User: The target is glutathione S-transferase T3 from Cardamine amara subsp. amara.

Target sequence: MTSKRTTSYSVEEDILLCHVYLDVSQNPITGINQSGDQFWGRVKTEYDKSTVACTQERPRRSLQTRMSTILTACSKLRGRINQIENKNPSGASREDIVNQAKMLLTQEANYSKGFKFDHVWPILEVLRN

Starting binder: SLKELLKSLLRQLGFGGDDGNFYYDANADFDADDADDDDVDEVSIDEYLDKLIKTHSEDDLRNMVEFLMDLLMIMKANQ

Predicted structure:
Amino acid sequence: MTSKRTTSYSVEEDILLCHVYLDVSQNPITGINQSGDQFWGRVKTEYDKSTVACTQERPRRSLQTRMSTILTACSKLRGRINQIENKNPSGASREDIVNQAKMLLTQEANYSKGFKFDHVWPILEVLRN
Amino acid sequence: SLKELLKSLLRQLGFGGDDGNFYYDANADFDADDADDDDVDEVSIDEYLDKLIKTHSEDDLRNMVEFLMDLLMIMKANQ
Repeated sequence: MTSKRTTSYSVEEDILLCHVYLDVSQNPITGINQSGDQFWGRVKTEYDKSTVACTQERPRRSLQTRMSTILTACSKLRGRINQIENKNPSGASREDIVNQAKMLLTQEANYSKGFKFDHVWPILEVLRN
Repeated sequence: SLKELLKSLLRQLGFGGDDGNFYYDANADFDADDADDDDVDEVSIDEYLDKLIKTHSEDDLRNMVEFLMDLLMIMKANQ
């Protein structure tokens, strides 16, 4: 039996993964091949260059799964933010809107423990137009 | 359709590559504090999308499309 740390991504690991994913996806050379297996191989290679990766080795499939989990959660939070902005024209602060969106999201069965990705949300929220 | 659009977006974002396989637990992982590397499920991208469509409203799916489109546009801006 391995240590329990093999299953939980740290804040630093999530941040590294998001940055590496975005860097590799924006590299023109990697876009030429378009193979999903080659793309994630490059992500793992860049991920493993960081000292953060020394704390726990993450196989390619683990990186894929974690990234898809993060993207799905962030897309849902943004959807709830858009929902509240559309219904609340009074000019509530951004922080108030985000907090309301997080509360709305906890009403879903899959998010009963709340939104878990505040540490990478700033990286991914800039995807807004 | 939303399914075909989501499929195209996910493939362009690096998911469900050439083999069509998608490594994702599309369900309760959002509530799990720990995801074990041994618990990574391999499913087809079609199977994953069928589950998403079954478990999400059309508005949720449309919001996902918009988010993934914005991400893809940023990625392509540097190509």

Reply: The structures here are predictions, and every binding outcome is computed from them, not measured.

User: The first step makes three binder replacements: Tyr23Trp, Asp60Asn and Ile74Pro. On the target, Tyr23 touches Arg61, Gln64 and Thr65, Asp60 forms salt bridges with Lys76 and Arg80, and Ile74 rests against Leu127. What happens?

Reply: Predicted binding is weaker, so the starting binder remains the template. Trp23 keeps only target Arg61, Asn60 trades its salt bridges for a hydrogen bond to Arg80, and Pro74 leaves Leu127. Lost charge pairing or proline straining the binder's third helix could be responsible.

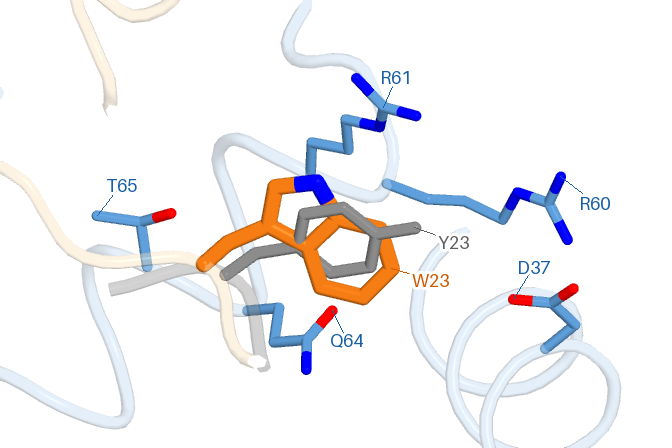
Tyr23Trp near target Arg61, Gln64 and Thr65, with the old side chain gray, the new one orange and target residues blue. In every panel, a dashed line is a polar contact in that particular model; the text follows the consensus of the predictions, so the two can differ.

User: What about Gly14Asn with Ile74Tyr? Gly14's backbone hydrogen-bonds to target Trp40, and Ile74 contacts Leu127.

Reply: This design is predicted to bind more tightly and becomes the template. Asn14 keeps the backbone bond and adds target Phe39, while Tyr74 still meets Leu127. Either larger side chain may cover more surface.

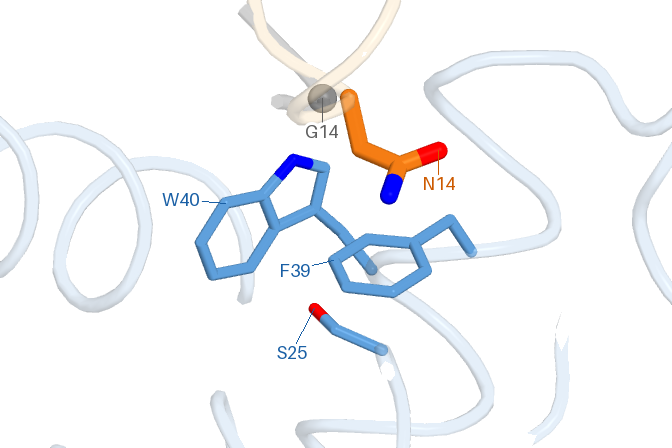
Gly14Asn beside target Phe39 and Trp40.

User: Next come Tyr23Phe, Phe30Trp and Tyr74Glu. Tyr23 lies against target Arg61 and Gln64, Phe30 grazes Asn110, and Tyr74 touches Leu127.

Reply: Predicted affinity decreases, and the template stays. Phe23 keeps its contacts, and Trp30 gains many, including target Tyr111, Phe115 and Phe117. Glu74 puts a charge against hydrophobic Leu127, which may outweigh those gains, though its effect is not isolated.

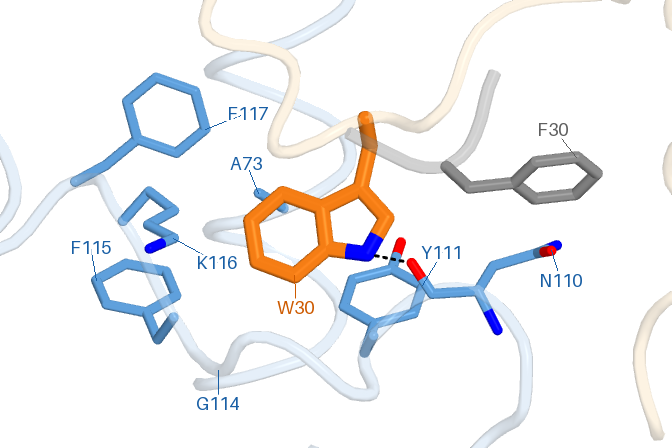
Phe30Trp among target Asn110, Tyr111, Phe115 and Phe117.

User: And Phe15His with Asp34His? Phe15 nestles among target Tyr21, Trp40, Met67, Ser68 and Leu71, while Asp34 brushes Ser8.

Reply: Predicted binding is about the same, so neither is kept. His15 gives up most of that packing but hydrogen-bonds to target Tyr21 and, through its backbone, Gln64, perhaps compensating. His34 remains peripheral.

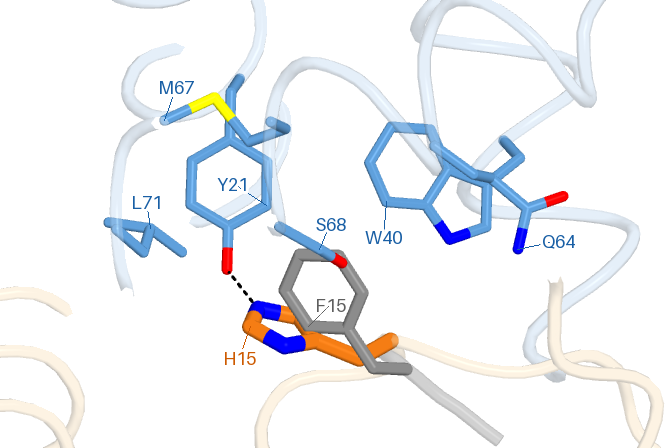
Phe15His with target Tyr21, Trp40, Gln64 and Leu71.

User: How do Asp19Glu and Asp38Glu fare? Asp19 sits near the target's similarly charged Asp37, and Asp38 has no lasting contact.

Reply: They are expected to make little difference, and both are dropped. Glu19 moves clear of the target and Glu38 only skims its Ser3, so neither longer acid finds a firm partner.

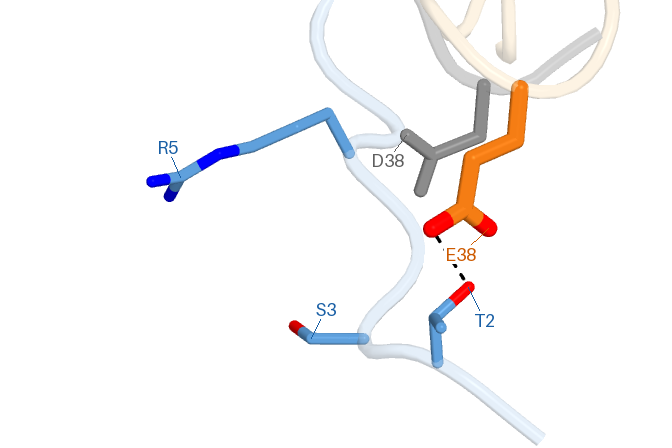
Asp38Glu near target Thr2, Ser3 and Arg5.

User: The next step pairs Leu13Glu with Met64Phe. Leu13's backbone hydrogen-bonds to target Tyr21, and Met64 touches Ser75.

Reply: Predicted affinity holds steady, as does the template. Phe64 reaches target Leu71 and Thr72 as well as Ser75, but Glu13 loses the bond, and binder Phe15 slips from Trp40 and Met67. Gains and losses may cancel.

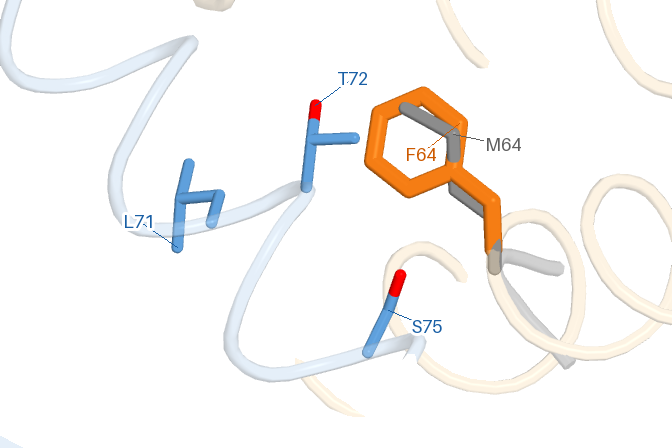
Met64Phe against target Leu71, Thr72 and Ser75.

User: What of Tyr23Phe with His56Met? Tyr23 contacts target Arg61 and Gln64, and His56 leans on Lys76.

Reply: The pair leaves predicted binding essentially unchanged and is set aside. Phe23 preserves the ring's contacts, while Met56 loosens from target Lys76, apparently at little cost.

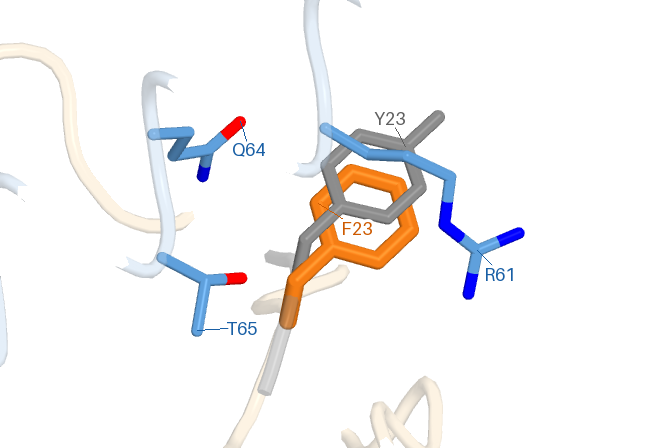
Tyr23Phe beside target Arg61, Gln64 and Thr65.

User: Now consider Phe15Met, Asp60Asn and Glu66Lys. Phe15 occupies the target patch around Tyr21 and Trp40, Asp60 pairs with Lys76 and Arg80, and Glu66's backbone hydrogen-bonds to Arg78.

Reply: This variant is predicted to bind more weakly than the template and is discarded. The binder shifts, Met15 keeps most of the patch, Asn60 loses both salt bridges, and Lys66 loses the backbone bond. Removing acids and adding a positive charge probably suits this basic target helix poorly.

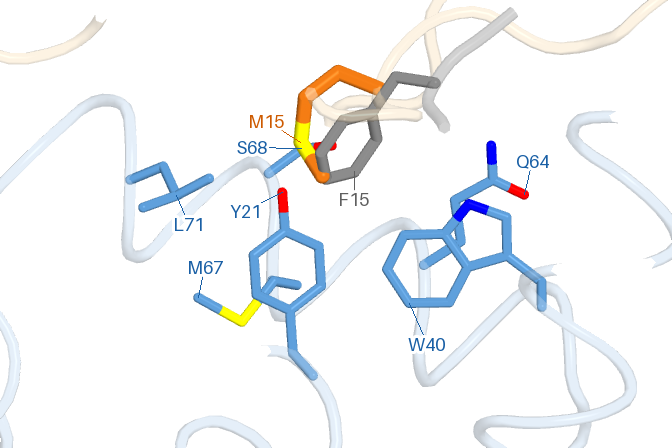
Phe15Met among target Tyr21, Trp40, Ser68 and Leu71.

User: What follows from Phe30Val and Asp33Ala? Phe30 grazes target Asn110. Asp33 forms a salt bridge with Lys113, touches Lys116 and makes a backbone bond to Ser8.

Reply: No clear change in affinity is predicted, so the template stands. Val30 stays marginal. Ala33 loses the salt bridge, keeps target Lys116 and bonds through its backbone to Arg66, suggesting an adaptable loop.

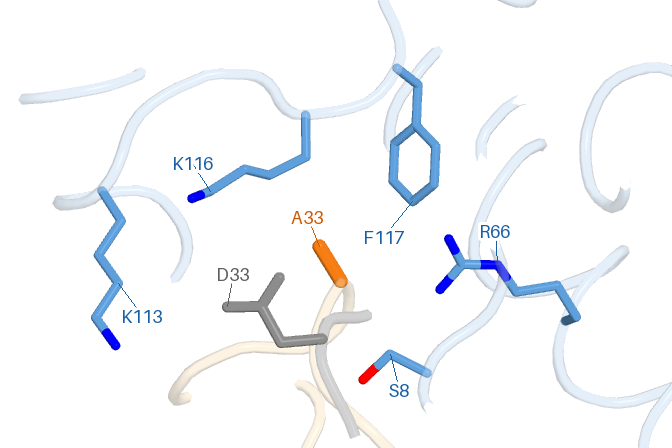
Asp33Ala with target Ser8, Arg66, Lys113 and Lys116.

User: And Met75Ile alone? Met75, in the binder's third helix, contacts target Tyr21, Ser25 and Gln26.

Reply: It is expected to enhance affinity and joins the template. Ile75 keeps target Ser25 and Gln26 but leaves Tyr21, while binder Gln79 gains Gln26. A stiffer, branched side chain may seat the helix end better, though the contacts alone don't explain the gain.

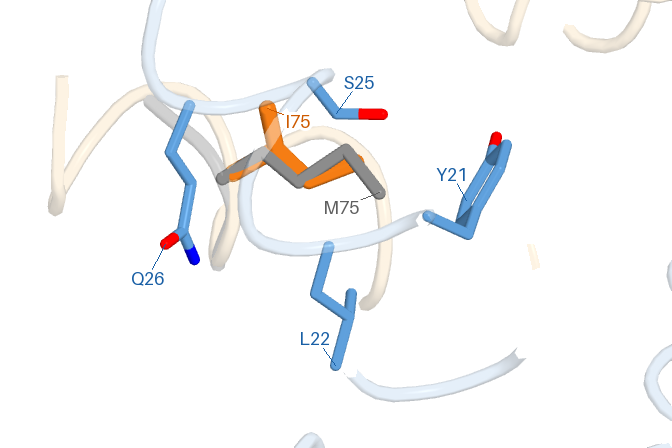
Met75Ile near target Tyr21, Ser25 and Gln26.

User: What does Gly17Glu do? This loop glycine has no persistent target contact.

Reply: Predicted binding hardly moves, and glycine stays. Glu17 reaches target Gly36, which offers no charged partner.

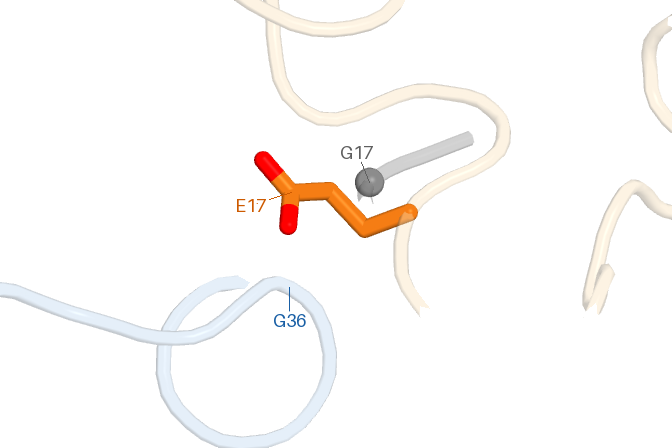
Gly17Glu beside target Gly36.

User: How about Lys76Arg? The binder's Lys76 makes no regular contact with the target.

Reply: It is expected neither to help nor to hurt, and is not adopted. Arg76 keeps the charge and also stays off the interface.

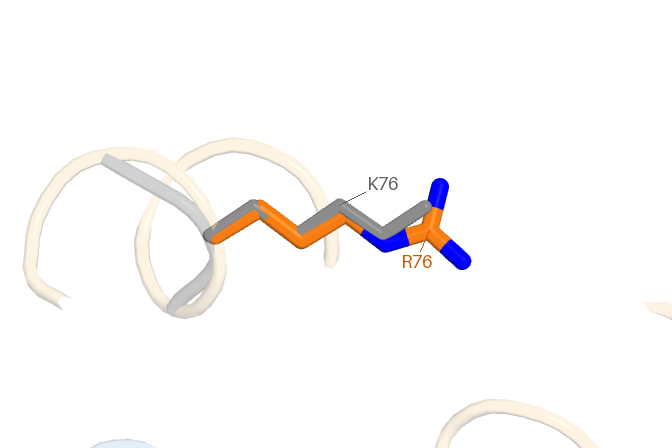
Lys76Arg, with no target residue close enough to draw.

User: And Tyr24Val, where the tyrosine just brushes target Thr65?

Reply: Predicted affinity is similar, leaving the template as it is. Val24 makes the same slight contact, so the ring probably contributes little.

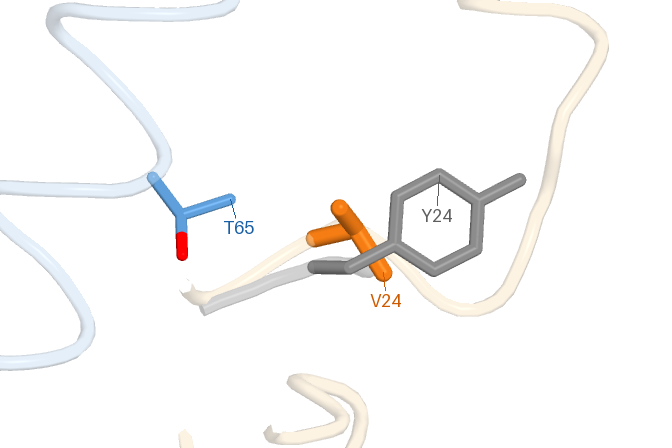
Tyr24Val near target Thr65.

User: What about Asp33Ala by itself? In this template, Asp33's backbone hydrogen-bonds to target Ser8.

Reply: Binding is predicted to stay level, so aspartate remains. Ala33 touches target Lys116, and binder Asp34 takes over the Ser8 bond, which may explain the tolerance.

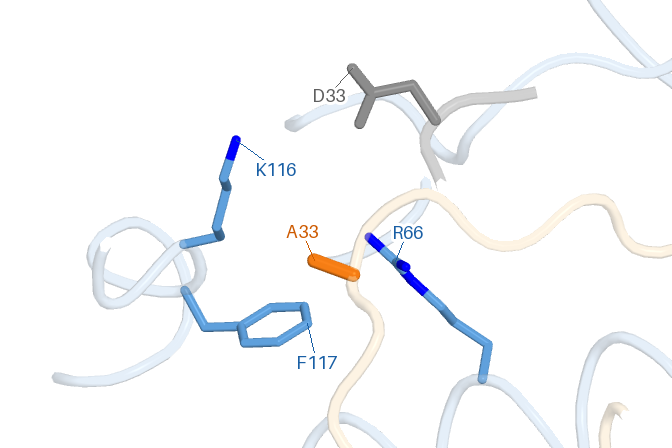
Asp33Ala near target Arg66, Lys116 and Phe117, with the old binder laid onto the new pose.

User: And Tyr23Phe alone? Tyr23 rests on target Arg61 and Gln64, with a backbone bond to Thr65.

Reply: Predicted binding is much as before, and the template keeps tyrosine. Phe23 retains all those contacts, so the hydroxyl appears dispensable.

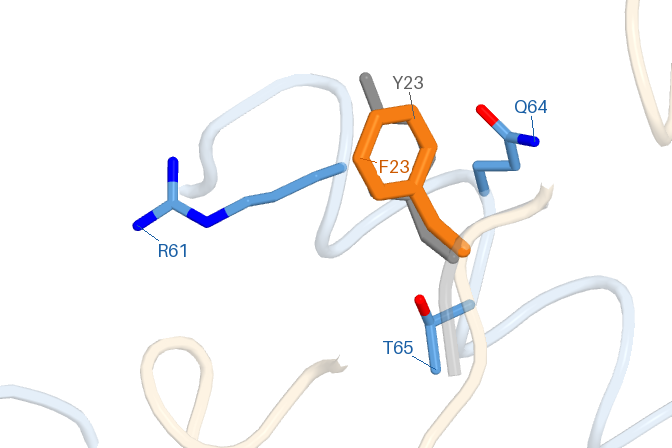
Tyr23Phe with target Arg61, Gln64 and Thr65.

User: Next are Leu13Val, Asp37Gly and Tyr74His. Leu13's backbone bonds to target Tyr21, binder Asp37 touches Thr6 and Pro59 and hydrogen-bonds to Ser62, and Tyr74 contacts Leu127.

Reply: Predicted affinity increases, making this the template. Val13 keeps its bond, Gly37 largely lets go, and His74 adds a hydrogen bond to target Gln26 while retaining Leu127. The binder repositions: its Asp18 bonds to target Gly36 and Asp37, while its Phe15 leaves Tyr21, Trp40 and Met67. The new bonds or a more flexible loop may help, but no replacement can be credited alone.

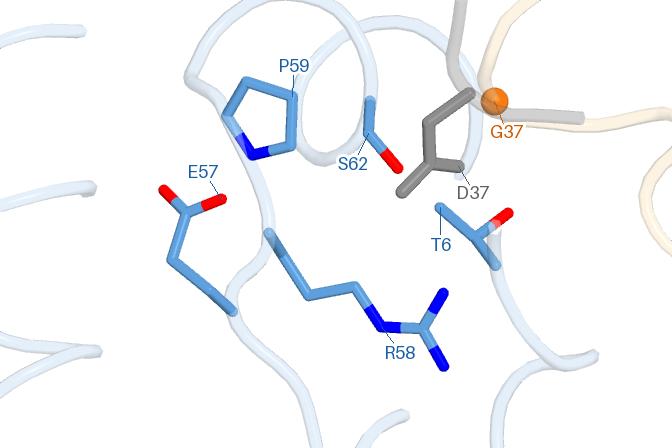
Asp37Gly near target Thr6, Pro59 and Ser62.

User: What happens with Asp18Thr, Tyr23Thr and Asp29Asn? Asp18 bonds to the backbone of target Gly36 and Asp37, Tyr23 lies against Arg61 and Gln64, and Asp29 touches Asn110 and hydrogen-bonds to Tyr111.

Reply: Together they are expected to hurt, and none is kept. Thr18 still bonds to target Asp37 but loses Gly36, Thr23 exchanges Gln64 for a bond to Thr65, and Asn29 loses Tyr111. Binder Asp38 also loses its salt bridge to Arg61. These losses plausibly outweigh removing the repulsion between binder Asp18 and target Asp37.

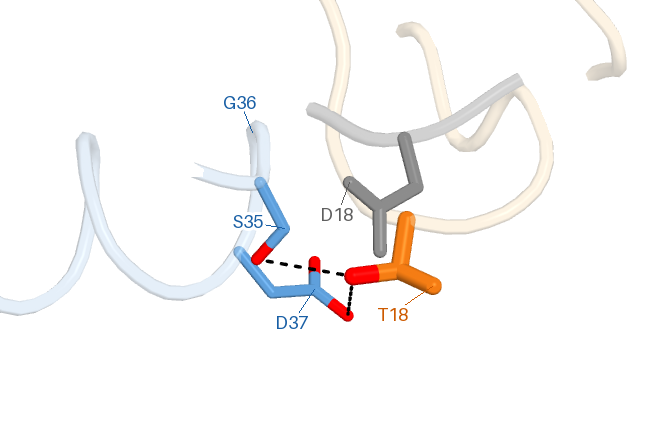
Asp18Thr beside target Ser35, Gly36 and Asp37.

User: Which design is best overall?

Reply: The current template, carrying Leu13Val, Gly14Asn, Asp37Gly, Ile74His and Met75Ile. It is predicted to bind far more tightly than the start, with a confidently modelled interface.

Final binder: SLKELLKSLLRQVNFGGDDGNFYYDANADFDADDADGDDVDEVSIDEYLDKLIKTHSEDDLRNMVEFLMDLLMHIKANQ

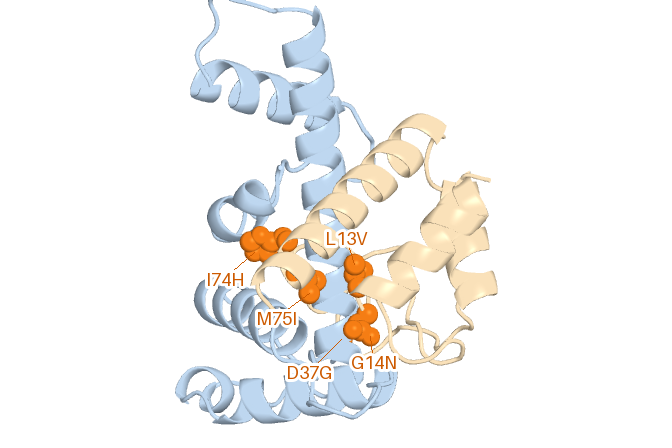
The final complex, with the target pale blue, the binder pale orange and side chains that differ from the start as orange spheres.

User: What does this target want from a binder?

Reply: The predictions favor a helix combining hydrophobic and acidic side chains. Binder Phe67 and Leu71 cover the area around target Leu71, while Asp60 pairs with target Lys76 and Arg80, and Asp70 with Arg78. Phe67, Leu71 and Asp70 are never replaced, so their importance is inferred from contacts. Isoleucine is favored over methionine at 75, the only gain traced to one replacement. At 74, an uncharged ring suits target Leu127, with histidine also reaching Gln26.

In the long loop, the predictions favor backbone bonds from Val13 and Asn14 to target Tyr21 and Trp40, tyrosine or phenylalanine at 23 against Arg61 and Gln64, and hydrogen-bonding aspartates at 18 and 29. Binder positions 17, 24, 33 and 76 tolerate the replacements tried.

The replacements to avoid are proline or glutamate at 74, asparagine at 60, lysine at 66, and tryptophan or threonine at 23. Each appears only in combinations with weaker predicted binding, so individual blame remains uncertain.